Researcher: The target is a bacterial winged helix DNA-binding domain-containing protein.

Target sequence: MPKSSKDLLEFWEEQMKLSHTSSNYFFRKSPSHYHMMLIVMHSYKKSENLSVEELKTRLFKTSRPKSALMIKEACEKNFFSLEKKGKDHRKKYVVPTQGFIEEFSNYLTTLKSLSF

Starting minibinder sequence: MIEILEEIVENLKKFYKYFKEGVREELFNKNKPKFSMEDFESETEGLIEILEYIIKEFKELEQ

Modelled complex:
């Protein structure tokens, strides 16, 4: 019998509790928040530029105005930052902050460590 | 990243199938979590659904 069933319930209890000023609380608010997190981290790990406009069009079941708000909130909480590249100051790119990169890596490590 | 997500989804599905097939009440009674069984089921099913969507999306973008 897998001992991991207790570990999974404890993992979910920890995720649903609380203490959250953390990125886990923010990105788990909805499927679209979670999708945004994974798009940004996937682009970052592939060293691909992700424009704000591209991200706004990709979010699962999310209007462009709501997507803009979600990106703004992630930046205000210091999970993402916006970078300008080249001379076109209107074109901004979404990158994760170093602090969030570390939090995301810890999240993935924890999730992978659950024995199923 | 795709491989990691696929592994996570596979593990979630294995656990969820085990949970649903006969151990739901026992697991909750033994662990007494602060969330309801309904919340757990909703969160787990939702996570699996969104992860499968994202995996498909990422694979299509690589083509």
């Amino acid at each position: 019998m897998p001992k991991s069933s207790k570990d999974l319930l404890e993992f979910w209890e920890e995720q649903m509790k609380l203490s959250h000023t953390s990125s886990n609380y923010f990105f788990r608010k909805s499927p679209s928040h979670y999708h945004m997190m994974l798009i940004v981290m996937h682009s970052y790990k592939k060293s691909e530029n992700l424009s704000v406009e591209e991200l706004k069009t990709r979010l699962f079941k999310t209007s462009r105005p709501k997507s803009a708000l979600m990106i703004k909130e992630a930046c205000e909480k210091n999970f993402f930052s916006l970078e300008k590249k080249g001379k076109d100051h209107r074109k901004k790119y979404v990158v994760p902050t170093q602090g969030f990169i570390e939090e995301f890596s810890n999240y993935l490590t924890t999730l992978k460590s659950l024995s199923f | 990243m795709i491989e990691i997500l696929e592994e996570i989804v596979e593990n979630l599905k294995k656990f969820y199938k085990y949970f649903k097939e006969g151990v739901r009440e026992e697991l909750f009674n033994k662990n007494k979590p602060k969330f309801s069984m309904e919340d757990f089921e909703s969160e787990t099913e939702g996570l699996i659904e969104i992860l499968e969507y994202i995996i498909k999306e990422f694979k299509e973008l690589e083509q």

All structures and binding effects here are computed predictions, not measurements.

In the model, does the binder mutation I50A tighten or loosen the complex?

Modeller: It loosens the modelled complex. Alanine removes most of a hydrophobic side chain from helix 2, but neither version has a reliable placement on the target, so contacts cannot explain the loss. The starting sequence remains the working design.

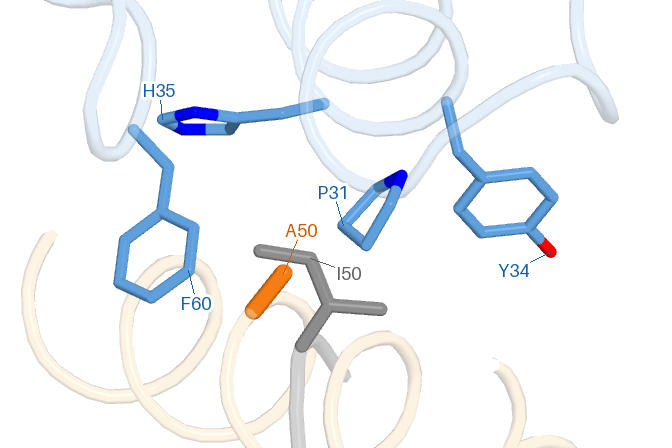
I50A with target P31, Y34, H35 and F60, showing the old side chain in gray, the new one in orange and target residues in blue. Only one of the repeated predictions is pictured each time, with dashes for its possible hydrogen bonds; the description keeps to bonds found in a majority of the models.

Researcher: What is the net effect of N31D on binding?

Modeller: A predicted loss, so N31 stays. The mutation turns a neutral amide in helix 1 into a negative charge. With no trustworthy pose before or after, the cause is unclear.

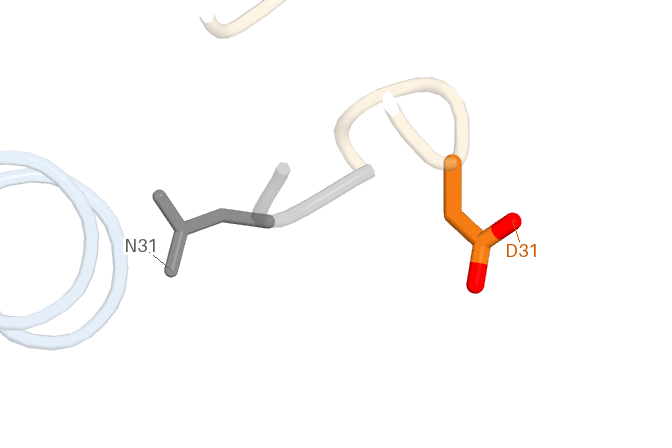
N31D, with the old binder laid onto the new pose.

Researcher: Should I worry that F35I might wreck binding?

Modeller: No, it is predicted to improve binding greatly, and it enters the working design. The binder now has a well-defined pose, with loop residue I35 against target W12, E13 and M16. Both side chains are hydrophobic, so the smaller, branched isoleucine probably wins on shape.

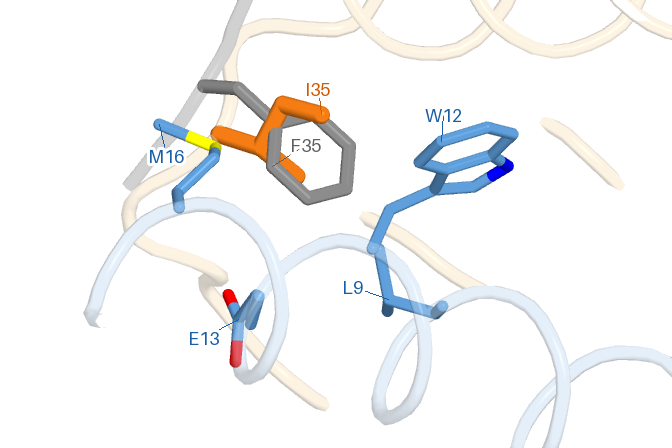
F35I with target L9, W12, E13 and M16.

Researcher: Suppose I35K were present. Would this be a poorer binder?

Modeller: Yes, a far poorer one in the prediction. Isoleucine's packing on target W12, E13 and M16 gives way to an uncertain pose. Lysine could in principle pair with E13, but this patch seems to need compact nonpolar bulk. I35 stays.

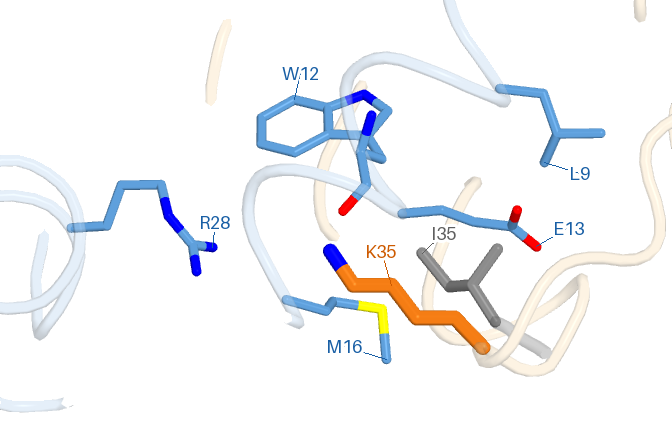
I35K laid onto the earlier design's pose, with target L9, W12, E13, M16 and R28.

Researcher: Does I54N reduce affinity?

Modeller: No, predicted affinity is about the same, and I54 is retained. In helix 2, isoleucine touches target H35 and L38, while asparagine keeps only L38. Binder Y53 and E62 gain contacts with target H35 and K46, respectively, as binder M1 and L51 lose target L38 and Y34. These shifts may offset each other.

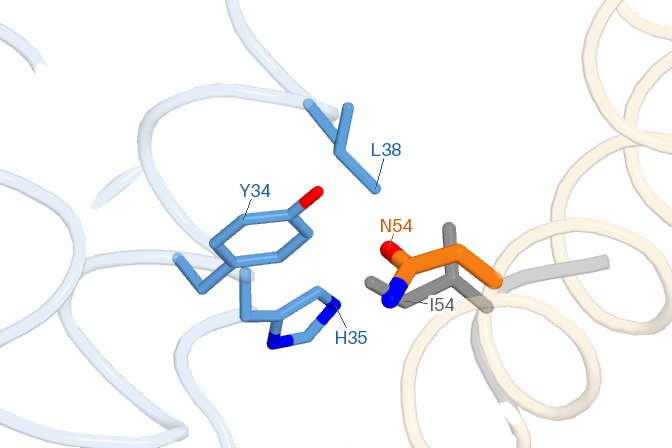
I54N with target Y34, H35 and L38.

Researcher: Does I4D tighten or loosen the modelled complex?

Modeller: It tightens it in the model, so D4 joins the working design. Isoleucine at this helix 1 position rests against target L108 and K112. Aspartate gives up L108 but adds a salt bridge to K112, and that charge pairing appears to be worth more than the lost packing.

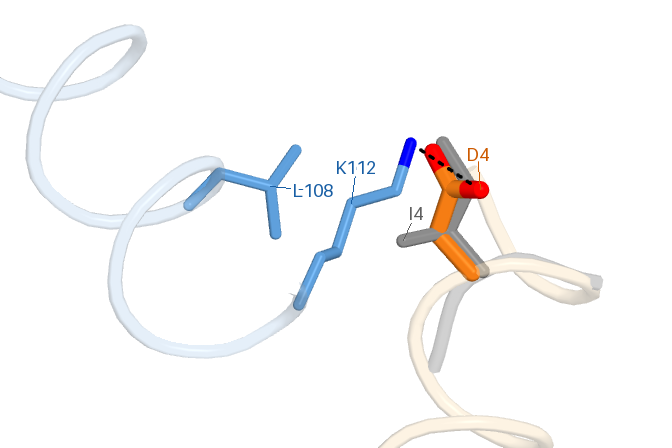
I4D with target L108 and K112.

Researcher: On balance, what does F15I do to binding?

Modeller: It brings a predicted gain and is carried forward. From helix 1, phenylalanine meets target S4, L8, L114 and F116. Isoleucine keeps them all and adds S115, suggesting that a smaller side chain fits better where the two ends of the target chain come together.

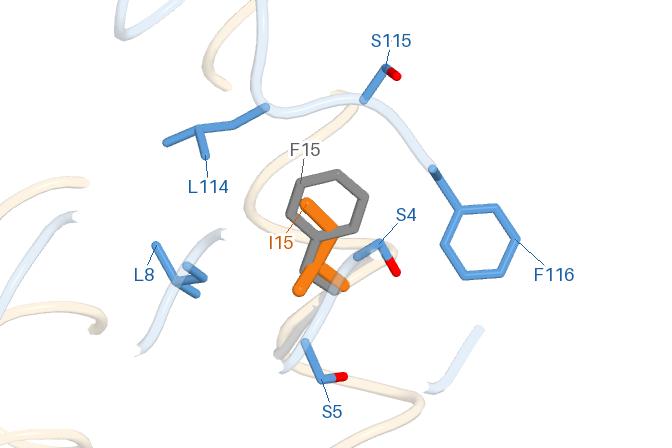
F15I with target S4, S5, L8, L114, S115 and F116.

Researcher: I'm worried M1E might damage binding. Should I be?

Modeller: Yes, binding is predicted to worsen sharply. The binder's first residue lies against target L38, M41, H42, K45 and F104, whereas glutamate only grazes H42 and K45. A carboxylate probably suits this largely nonpolar patch poorly. A gained contact between binder I35 and target E13 does not compensate, and M1 stays.

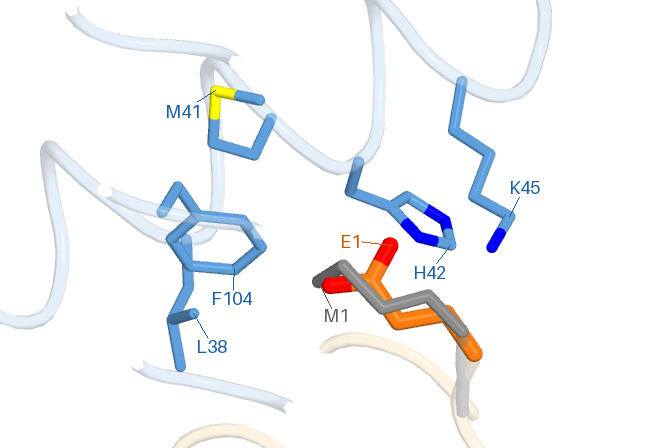
M1E with target L38, M41, H42, K45 and F104.

Researcher: With L12F, would the binder become poorer?

Modeller: No, it is predicted to be about as good as before. Leucine in helix 1 just brushes target L8 and L114, while phenylalanine packs against both and reaches L111. However, binder I15 loses target L114, so the ring may simply redistribute the packing. The working design keeps L12.

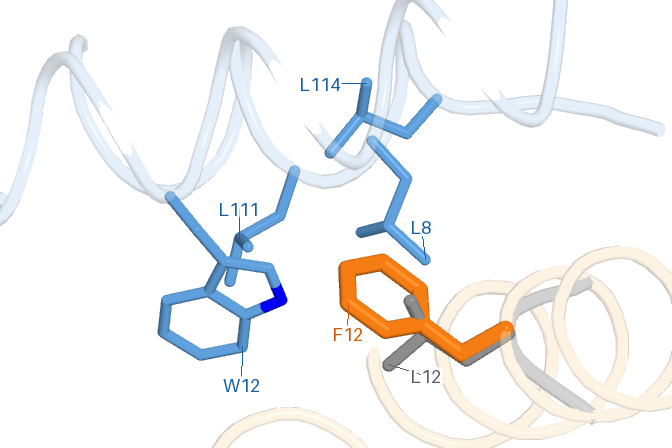
L12F with target L8, W12, L111 and L114.

Researcher: Does D4R lower affinity for the target?

Modeller: Yes, predicted affinity falls steeply. Aspartate forms a salt bridge with target K112, and with arginine the binder can no longer be placed reliably. Repulsion between positive charges is a likely cause, consistent with aspartate also outperforming neutral isoleucine here. D4 stays.

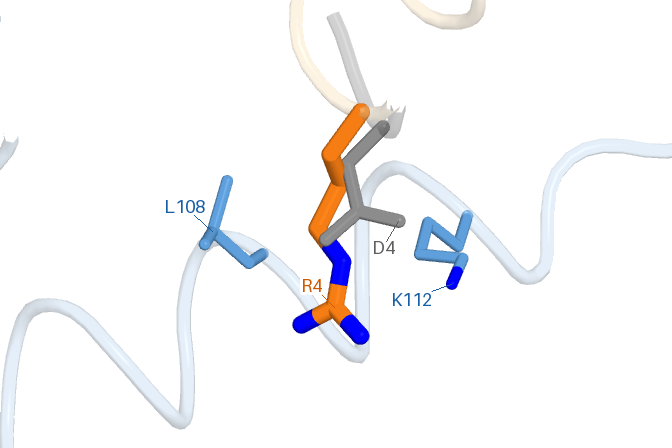
D4R with target L108 and K112.

Researcher: Is the modelled complex tighter or looser with Y18A?

Modeller: Neither, the prediction is essentially unchanged. Tyrosine and alanine both touch target F116 from helix 1, so the aromatic ring seems to add little. Y18 remains in the working design.

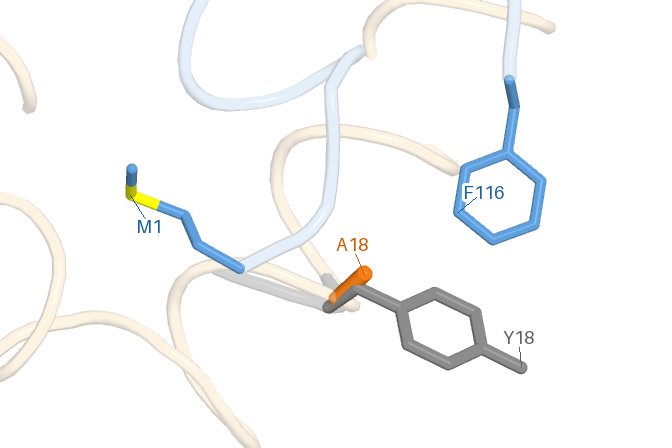
Y18A with target M1 and F116.

Researcher: What is the net effect of L27Q and F40I together?

Modeller: A large predicted loss in binding, so neither is kept. In helix 1, L27 contacts target S5, K6 and L9, but glutamine only skims L9. In helix 2, F40 covers target L8, L9 and W12, and isoleucine loses L8. Binder F19 picks up target L8, while binder K34 loses its backbone hydrogen bond to target E13. Thinner hydrophobic cover on this target helix may be responsible, though the two mutations' effects cannot be separated.

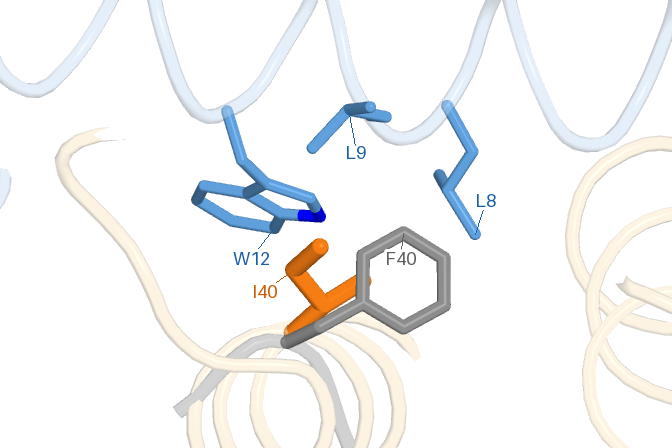
F40I with target L8, L9 and W12.

Researcher: Is there reason to fear that M1I hurts binding?

Modeller: Yes, binding is expected to weaken. Isoleucine keeps target H42, K45 and F104 but loses L38 and M41, although binder D4 gains target L108. Taken with the glutamate variant, this suggests the site needs methionine's flexible reach as well as its nonpolar character. M1 stays.

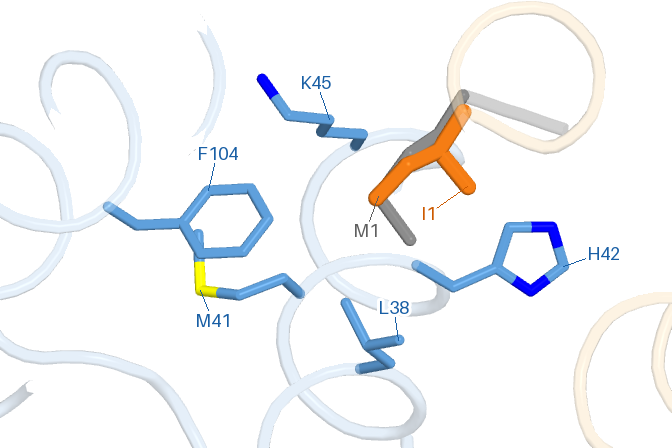
M1I with target L38, M41, H42, K45 and F104.

Researcher: Suppose F19Y and I54A were both present. Would binding suffer?

Modeller: No, predicted binding improves, and both enter the working design. Position 19 in helix 1 makes only glancing contact with target S5 with either ring. In helix 2, alanine keeps target L38 and lets go of H35. Elsewhere, binder D4 and I8 gain target L108, and binder I35 gains a backbone hydrogen bond to target E13. The binder may be seated better overall, but neither mutation can be credited alone.

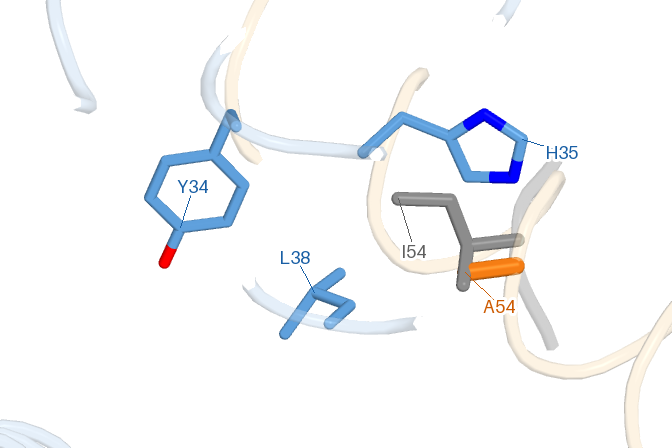
I54A with target Y34, H35 and L38.

Researcher: Does N11V cost any affinity?

Modeller: No, computed affinity stays about level. Asparagine in helix 1 touches target S115, and valine adds L114. Meanwhile, binder I15 loses both of those residues and binder L51 loses target Y34, which may cancel the benefit. N11 is retained.

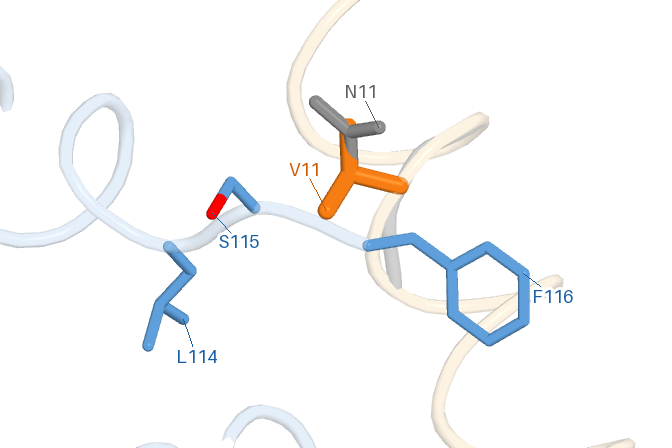
N11V with target L114, S115 and F116.

Researcher: In the model, does E57R tighten or loosen the complex?

Modeller: Neither, modelled binding is much the same, and E57 stays. This helix 2 glutamate has a hydrogen bond to target H35 and a salt bridge to R58, while arginine finds no lasting partner. Binder I2 gains target H42, but binder D4 and I8 lose target L108, and binder A54 loses target L38. The contacts do not explain why these losses cost so little.

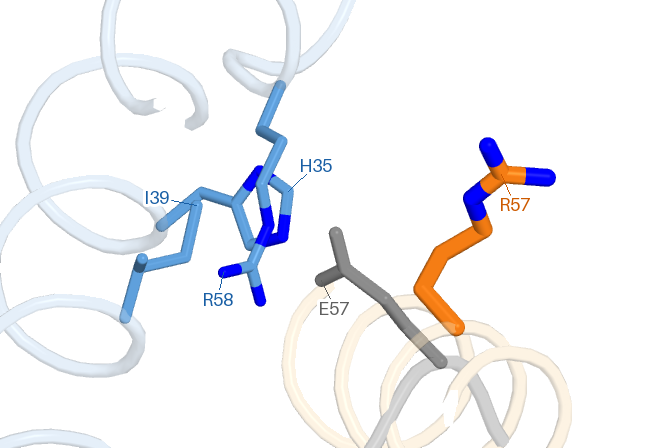
E57R with target H35, I39 and R58.

Researcher: What does I15N do to binding overall?

Modeller: It has no clear predicted effect, so I15 remains. Asparagine keeps isoleucine's contacts with target S4, L8 and F116 and loses L114 and S115. It adds hydrogen bonds to target S5 and the backbone of S4, which may replace the lost packing. Like isoleucine, it is smaller than the original phenylalanine.

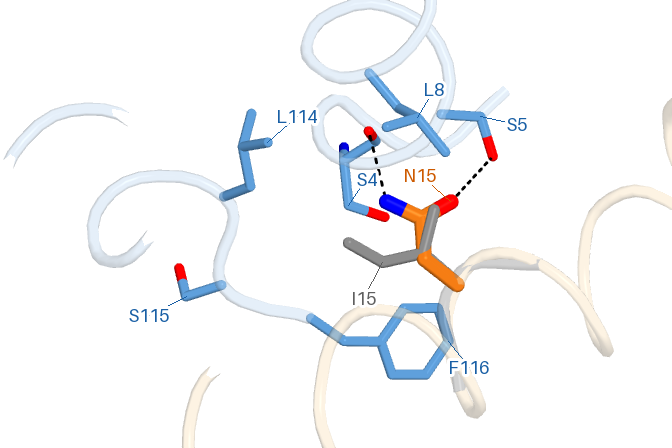
I15N with target S4, S5, L8, L114, S115 and F116.

Researcher: Which design comes out best overall?

Modeller: The working design carrying I4D, F15I, F19Y, F35I and I54A. It is predicted to bind far better than the start, and its interface is modelled with confidence.

Final sequence: MIEDLEEIVENLKKIYKYYKEGVREELFNKNKPKISMEDFESETEGLIEILEYAIKEFKELEQ

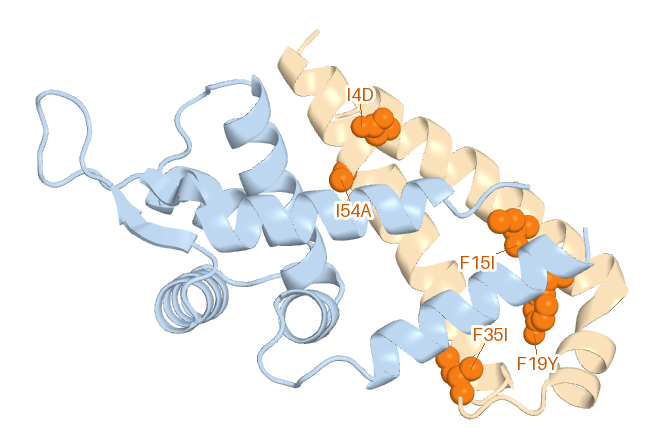
The whole final complex, with the target pale blue, the binder pale orange and side chains that differ from the start as orange spheres.

Researcher: What does this target want from a binder?

Modeller: The predictions favor well-fitted hydrophobic side chains and one well-placed charge. At binder position 35, they prefer isoleucine to an aromatic ring or lysine against target W12, E13 and M16. At position 1, they favor methionine, which reaches target L38 and M41 where isoleucine and glutamate do not. Position 4 does best with aspartate opposite target K112, and arginine is to be avoided there. Position 15 favors something smaller than phenylalanine, either packing like isoleucine or hydrogen bonding like asparagine.

They also favor keeping binder L27 and F40 as a pair over the target helix bearing L8, L9 and W12. Binder I50, which lies against target P31, Y34, H35 and F60 in the final model, and binder N31, against target L9, look worth preserving, although that evidence comes from variants with uncertain poses.

There is more freedom at binder positions 11, 12, 18, 54 and 57, each of which accepts a different side chain with little predicted change. Extra packing near target L114 brings no predicted gain in the variants where binder I15 loses its own contact there, so a new contact is best judged together with what its neighbors give up.